The surface this nanobody covers on the HigA2-like helix-turn-helix domain-containing protein is a largely hydrophobic patch on several helices, bordered by an acidic N-terminal segment and a loop carrying basic residues.

Target: MSDEIYGSVWDALADTEQEAANLKARSALLFEIRKAVQGWGLSQEGAAKRLGLTRPRTNDLLRGKLAKFSLDALVNIAAAARLEIEIRVKDAA

Starting binder: QVQLVESGGGLVQPGGSLRLSCVASGFIDDLSLFNWFRQAPGKEREFVAGVLVLKSKTYYADSVKGRFTVSRDDAKNTVYLQMNSLKPEDTGVYYCKRVDSLVKQELWGQGTQVTVSS

Modelled complex:
């Protein structure tokens, strides 16, 4: 255990399958939101104004501070970024 | 583009201390795992210590536990390895590795030499 190399963040982060699933969903949304915002080429202040967020909140978003964003918050931010979300659910193997 | 640069290596006598730095050029996000590895001449690269950013959870190889400490300074995008009570068997090139599941990236630094010799 103490000499084990973690192969992914998920192996080190999640205490449960439920926590892992939640983190993965939030991570996927955060990734797409950051990509869209970075593609705008705006300052942080400009991005914050377009997203309807404070500058500190936008900074947290762009720095990938996942712990500060619920799934609900990320869905709302995605909408503010004019992203359309499609959800696909499959049975776990 | 994210790069990792290690520094702080050097020559030290047994029982001495060194602090290694690993500076990331981009922001350290919550889905980063930073690992320190080392490689002695003629040996395989081995895990030394690591930190998971989101929960600030640290992990250590048994051979360094109690002597080495990982820490972070997020304002400087830097991960540290404090090495105390150094032994000749700690000699090697120390590498910083970032595994990041947010941007799906795995990066290695160039390494920094640590030599512990009487």
């Amino acid at each position: 255990m103490s000499d084990e190399i973690y192969g992914s963040v998920w192996d080190a982060l999640a205490d449960t399958e439920q926590e892992a699933a939640n983190l993965k969903a939030r991570s996927a949304l955060l990734f797409e939101i950051r990509k869209a915002v970075q593609g705008w080429g705006l300052s942080q202040e400009g991005a914050a104004k377009r997203l309807g967020l404070t500058r500190p909140r936008t900074n947290d978003l762009l720095r990938g501070k996942l712990a500060k964003f619920s799934l609900d918050a990320l869905v709302n931010i995605a909408a503010a970024a004019r992203l359309e979300i499609e959800i696909r659910v499959k049975d776990a193997a | 583009q994210v790069q990792l640069v290690e520094s702080g290596g050097g020559l030290v006598q047994p029982g001495g201390s060194l602090r290694l730095s690993c500076v990331a050029s981009g922001f350290i996000d919550d889905l980063s795992l930073f690992n320190w590895f080392r490689q002695a001449p003629g040996k395989e690269r081995e895990f030394v210590a690591g930190v998971l950013v989101l929960k600030s959870k640290t992990y250590y190889a048994d051979s360094v536990k109690g002597r080495f400490t990982v820490s972070r300074d997020d304002a400087k995008n830097t991960v540290y390895l404090q090495m105390n009570s150094l032994k000749p068997e700690d000699t090697g090139v120390y590498y910083c590795k970032r595994v990041d599941s947010l941007v799906k990236q795995e990066l290695w630094g160039q390494g920094t030499q640590v030599t512990v010799s009487s």

All structures and outcomes here are computed predictions, not measurements. Numbering is sequential along each chain rather than by an antibody scheme. Substitutions are always in the binder, and each mutant is built on and compared with the baseline, the best design so far.

We begin with Asp29Asn/Ser101Val. Asp29 in CDR1 rests against target Gly64, and Ser101 in CDR3 against target Val9 and Trp10. The pair is predicted to render the binder stickier, and becomes the baseline. Both positions keep their partners, and Val101 adds target Tyr6. Binder Val103 now meets target Phe31, and binder Lys104 gains a backbone hydrogen bond with target Tyr6. Valine plausibly suits these nonpolar neighbours better than serine, though neither substitution is tested alone.

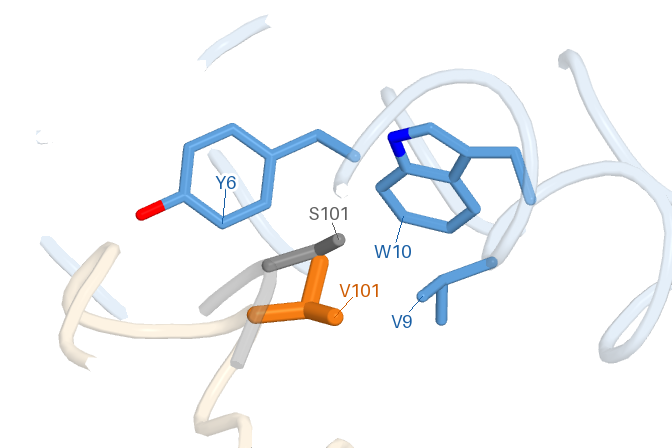
Ser101Val beside target Tyr6, Val9 and Trp10, with the old side chain gray, the new one orange and target residues blue. Each close-up shows one of several predicted models, with close polar atoms joined by dashes; some don't hold up in repeat predictions, and the text doesn't count them.

Ile28Leu/Asp30Asn/Leu31Phe alters CDR1. Ile28 grazes target Arg63 and Lys65, Asp30 hydrogen-bonds to the backbone of target Gly64, Leu66 and Ala67, and Leu31 touches target Ser27 and Leu66. Should these be adopted, the target is expected to be held far more weakly. No reliable bound arrangement emerges. Asparagine may accept the backbone's hydrogen bonds less well, or phenylalanine may not fit.

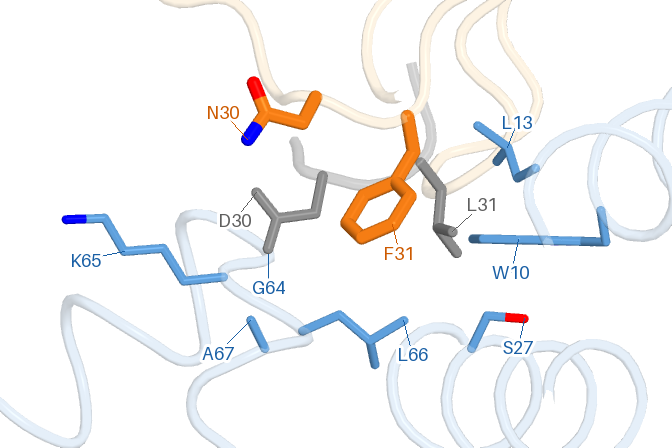
Leu31Phe and Asp30Asn near target Ser27, Gly64, Leu66 and Ala67.

In Tyr59His/Leu102Val, Tyr59 of CDR2 only brushes target Ala12, whereas Leu102 of CDR3 nestles among target Ser27, Leu30, Phe31 and Arg34. Carrying both, the binder is predicted to be weaker than the baseline. Its placement is uncertain, but the shorter valine may fail to fill leucine's space along that helix.

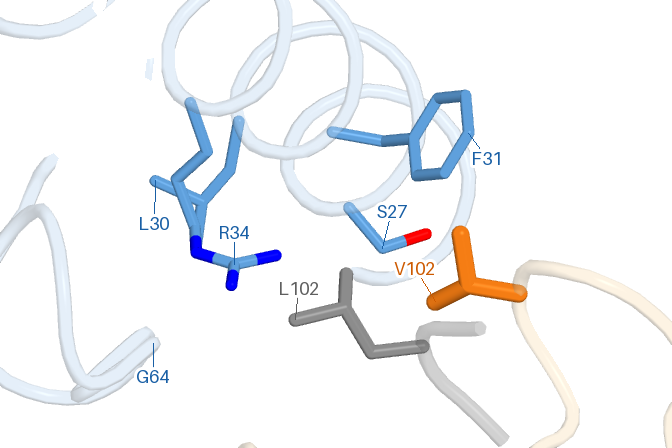
Leu102Val among target Ser27, Leu30, Phe31 and Arg34.

Consider Leu54Asp/Val103Phe. Leu54 in CDR2 contacts target Leu13, Leu23 and Ala67, and Val103 in CDR3 contacts target Phe31. After these substitutions, the binder shows a loss in computed affinity and has no dependable pose. A carboxylate among nonpolar groups is one possible cost, and the bulky ring another.

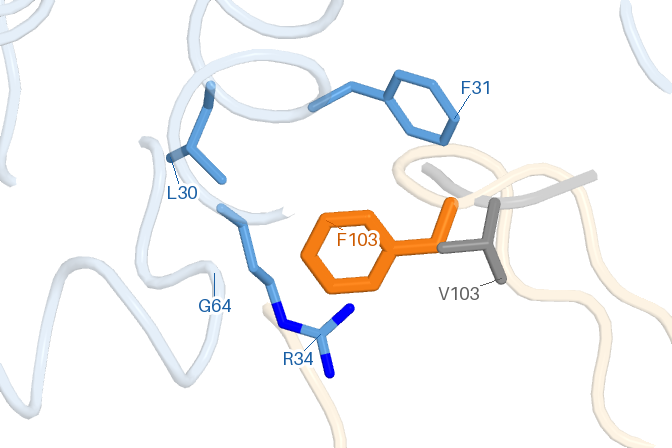
Val103Phe near target Leu30, Phe31 and Arg34.

Lys104Gly replaces a CDR3 residue that lies against target Tyr6 and shares a backbone hydrogen bond with it. The substitution leaves predicted affinity about the same, and is not kept. Glycine makes no lasting contact, and binder Leu52 lets go of target Leu13, suggesting that these contacts contribute little here.

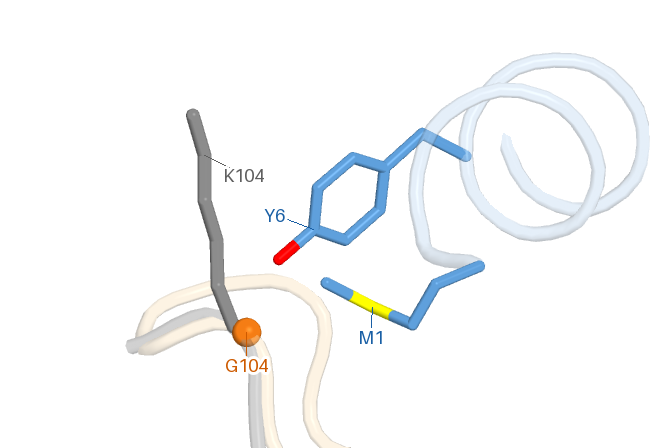
Lys104Gly with target Met1 and Tyr6.

Leu52Ile moves the branch point of a CDR2 side chain touching target Ala12 and Leu13. It seems to help modelled binding, and joins the baseline. Ile52 retains only target Ala12, but binder Leu33 gains target Val9 and binder Val101 gains target Leu13. The benefit may come from letting neighbours settle closer.

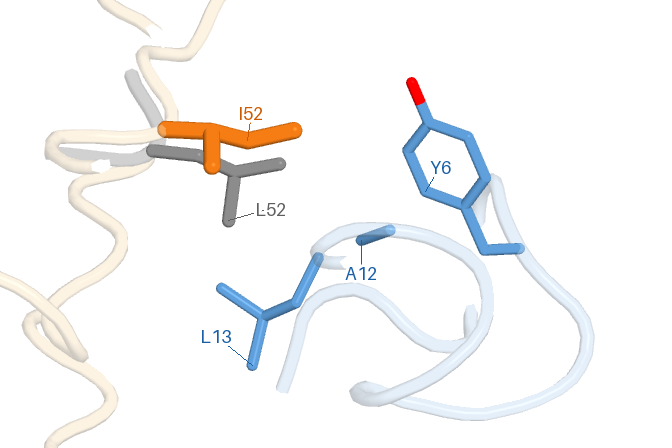
Leu52Ile beside target Tyr6, Ala12 and Leu13.

Leu33Phe/Leu54Phe enlarges Leu33 in CDR1, which touches target Val9 and Leu13, and Leu54, which now touches target Leu23. The pair renders the binder far less sticky in the prediction. Phe33 adds target Ala12 and Phe54 adds target Ala67, yet binder Val101 loses target Leu13. The rings may disturb nearby packing, so added contacts need not mean a better fit.

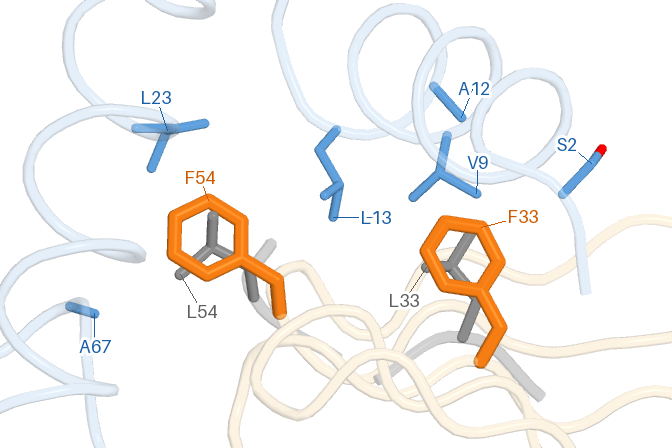
Leu33Phe and Leu54Phe with target Val9, Ala12, Leu13, Leu23 and Ala67.

Leu54Trp/Lys55Trp/Leu102Ile changes Leu54 on target Leu23, its CDR2 neighbour Lys55, salt-bridged to target Asp15 and Glu19, and Leu102 in its niche by target Leu30 and Phe31. With these adopted, the predicted hold is much weaker, and the binder cannot be placed with confidence. Tryptophan cannot form those salt bridges, although bulk or altered branching could also be responsible.

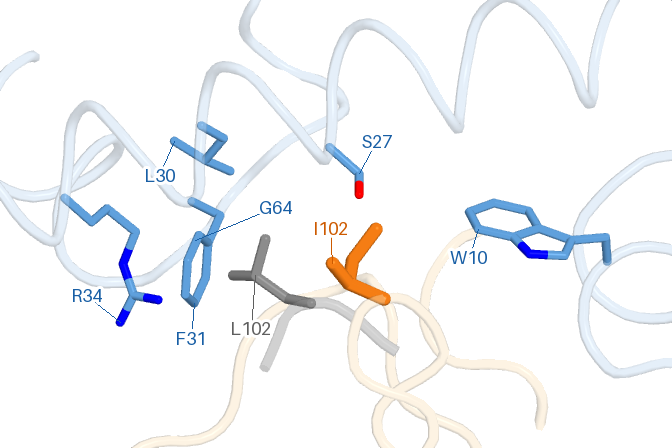
Leu102Ile, laid onto the earlier design's pose, near target Ser27, Leu30, Phe31 and Arg34.

Leu54Gly removes the side chain resting on target Leu23. Carrying it, the binder is expected to be far weaker than the baseline. Gly54 has no stable partner, and binder Val103 parts from target Phe31. This single substitution suggests that leucine supplies important packing, and glycine may also loosen the loop.

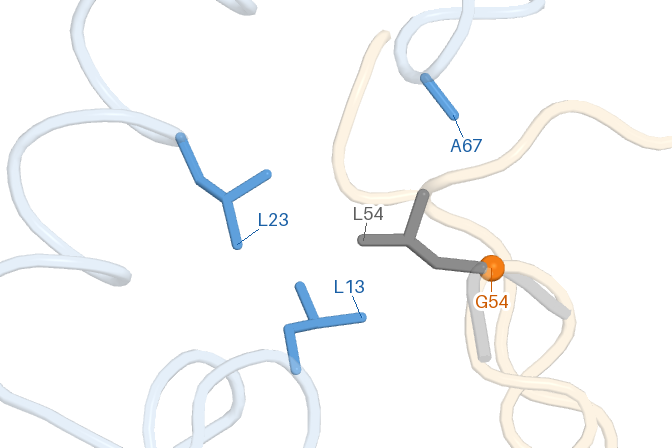
Leu54Gly with target Leu13, Leu23 and Ala67.

Val53Ile/Tyr59Arg/Lys104Gly changes two CDR2 residues and one in CDR3, none in steady contact with the target in the current baseline. The binder shows a gain in predicted affinity, and all three are carried forward. Arg59 forms a salt bridge with target Asp3 and leans on target Ile5, while Ile53 still has no lasting partner and Gly104 skims target Met1. Binder Phe47 gains target Glu4 and binder Lys57 hydrogen-bonds to target Tyr6, though binder Leu33 loses target Val9. Charge pairing with the acidic N-terminus is an attractive explanation, but arginine's share is not isolated.

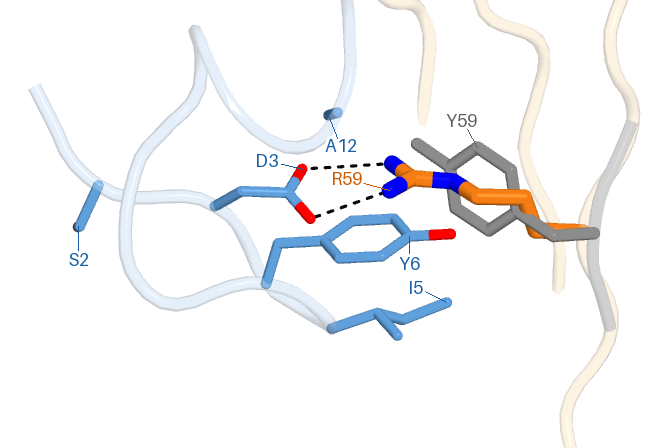
Tyr59Arg near target Asp3, Ile5 and Tyr6.

In Asn29Tyr/Leu31Tyr/Val103Ile, Asn29 starts against target Gly64, Leu31 among target Leu13, Ser27 and Leu66, and Val103 against target Phe31. Introduced together, these give a severely compromised computed affinity and no trustworthy pose. All three side chains grow, so crowding is a reasonable guess.

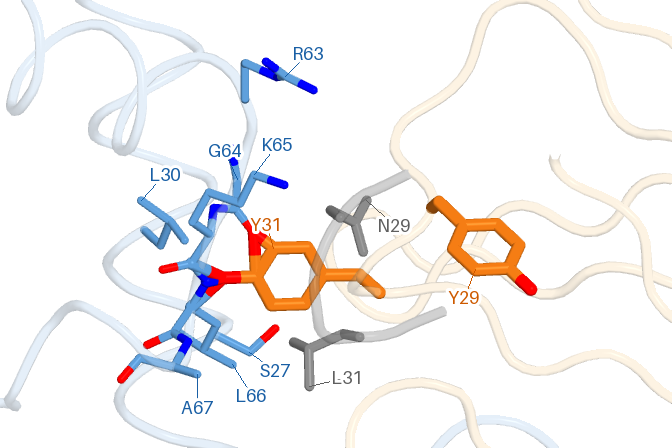
Leu31Tyr and Asn29Tyr near target Ser27, Gly64 and Leu66.

Leu31Val shortens that same leucine between target Leu13, Ser27 and Leu66. It seems to hurt predicted binding greatly. Valine reaches only target Leu66. Binder Ile52 picks up target Leu13, but the binder's framework Phe37 and Phe47 lose target Glu4, and its Lys57 loses target Tyr6. Leucine's reach probably helps seat the whole binder.

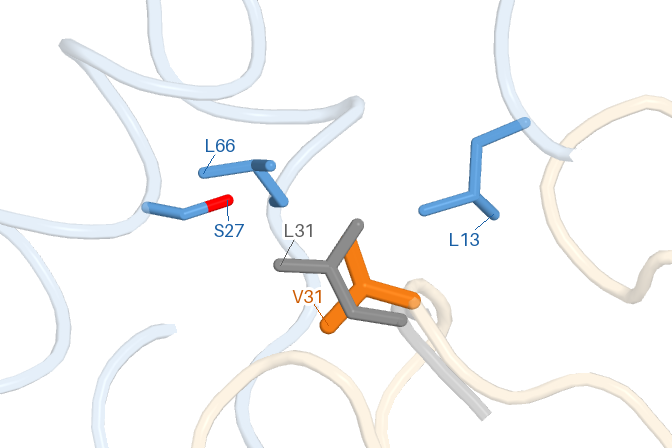
Leu31Val among target Leu13, Ser27 and Leu66.

Phe34Ile alters a CDR1 residue with no persistent target contact. In the model it renders the binder less sticky. Ile34 likewise has no partner, yet the same contacts with target Glu4 and Tyr6 disappear. Direct contact cannot explain this; the ring may support the binder's own structure.

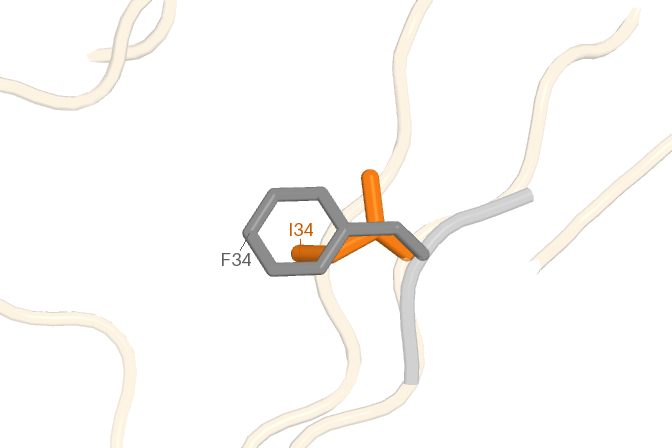
Phe34Ile, with no target residue close enough to be drawn.

Asp30Thr/Leu102Ala changes the aspartate bonded to the target's loop backbone and the leucine lodged by target Leu30 and Phe31. Should both be adopted, the modelled grip is far weaker. No convincing complex is found. Threonine lacks the carboxylate and alanine most of the nonpolar surface, so either could account for the loss.

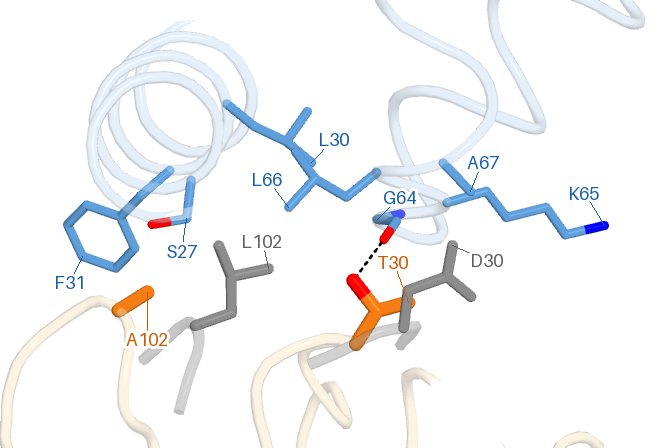
Asp30Thr and Leu102Ala with target Leu30, Phe31, Gly64, Leu66 and Ala67.

Phe34Ile/Val103Leu revisits the noncontacting Phe34 along with Val103, which lies on target Phe31. Carrying the pair, the binder is predicted to be weaker than the baseline. Leu103 keeps its partner, but binder Phe37 and Phe47 lose target Glu4, and Phe47 also loses target Ile5. Phe34Ile alone fares similarly, so leucine appears not to rescue it.

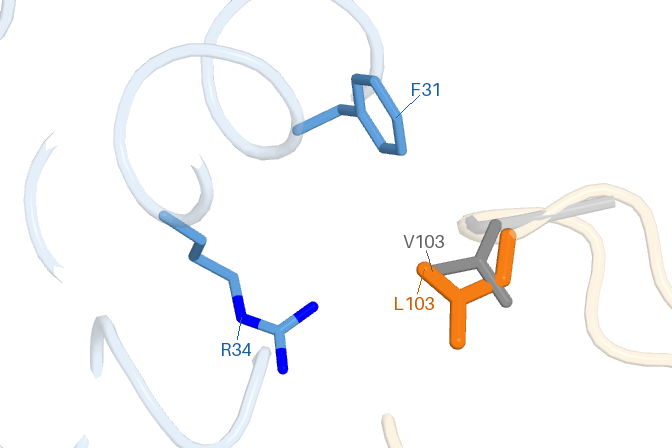
Val103Leu beside target Phe31 and Arg34.

Asp30Glu/Arg59Lys/Leu102Ala preserves the charges of Asp30, on the target's loop backbone, and Arg59, on target Asp3 and Ile5, while trimming Leu102 in its helical niche. The binder shows a large loss in predicted affinity, and its position is unresolved. Leu102Ala is again a suspect, though the altered reach of either charged residue could contribute.

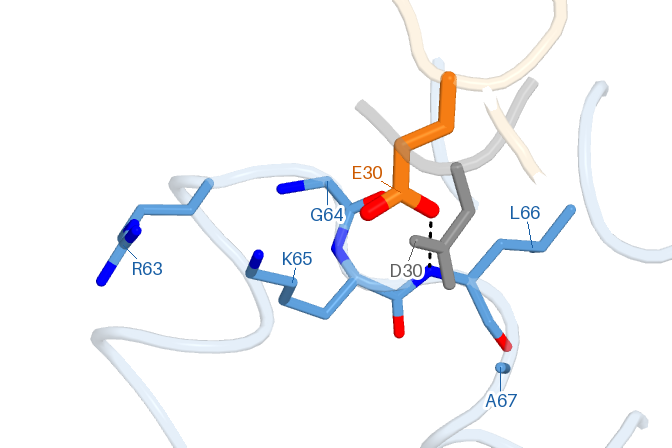
Asp30Glu beside target Gly64, Lys65, Leu66 and Ala67.

The best design carries Asp29Asn/Leu52Ile/Val53Ile/Tyr59Arg/Ser101Val/Lys104Gly. It is predicted to bind far better than the start, with moderate confidence in its interface.

Final binder: QVQLVESGGGLVQPGGSLRLSCVASGFINDLSLFNWFRQAPGKEREFVAGVIILKSKTRYADSVKGRFTVSRDDAKNTVYLQMNSLKPEDTGVYYCKRVDVLVGQELWGQGTQVTVSS

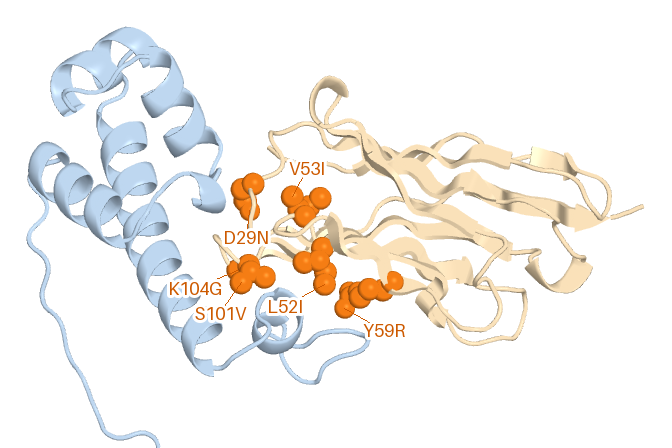
The whole final complex, with the target pale blue, the binder pale orange and side chains that differ from the start as orange spheres.

The predictions favor a core of medium-sized aliphatic side chains on the binder: Leu31 among target Leu13, Ser27 and Leu66, Ile52 on target Ala12, and Leu54 on target Leu23, each supported by a single substitution. Combined substitutions point less directly to Leu102 against target Ser27, Leu30, Phe31 and Arg34, and to Val101 on target Val9, Trp10 and Leu13.

Around this core, they favor binder Asp30 for the target's loop backbone, and positive charges facing acids: binder Lys55 for target Asp15 and Glu19, and binder Arg59 for target Asp3. They also favor keeping binder Phe34, despite its lack of direct contact. They argue against shortening binder Leu31 or Leu54 and, from combined substitutions only, against replacing Asp30 or Leu102, putting an acid at position 54, or adding aromatic bulk at positions 31, 33 and 54.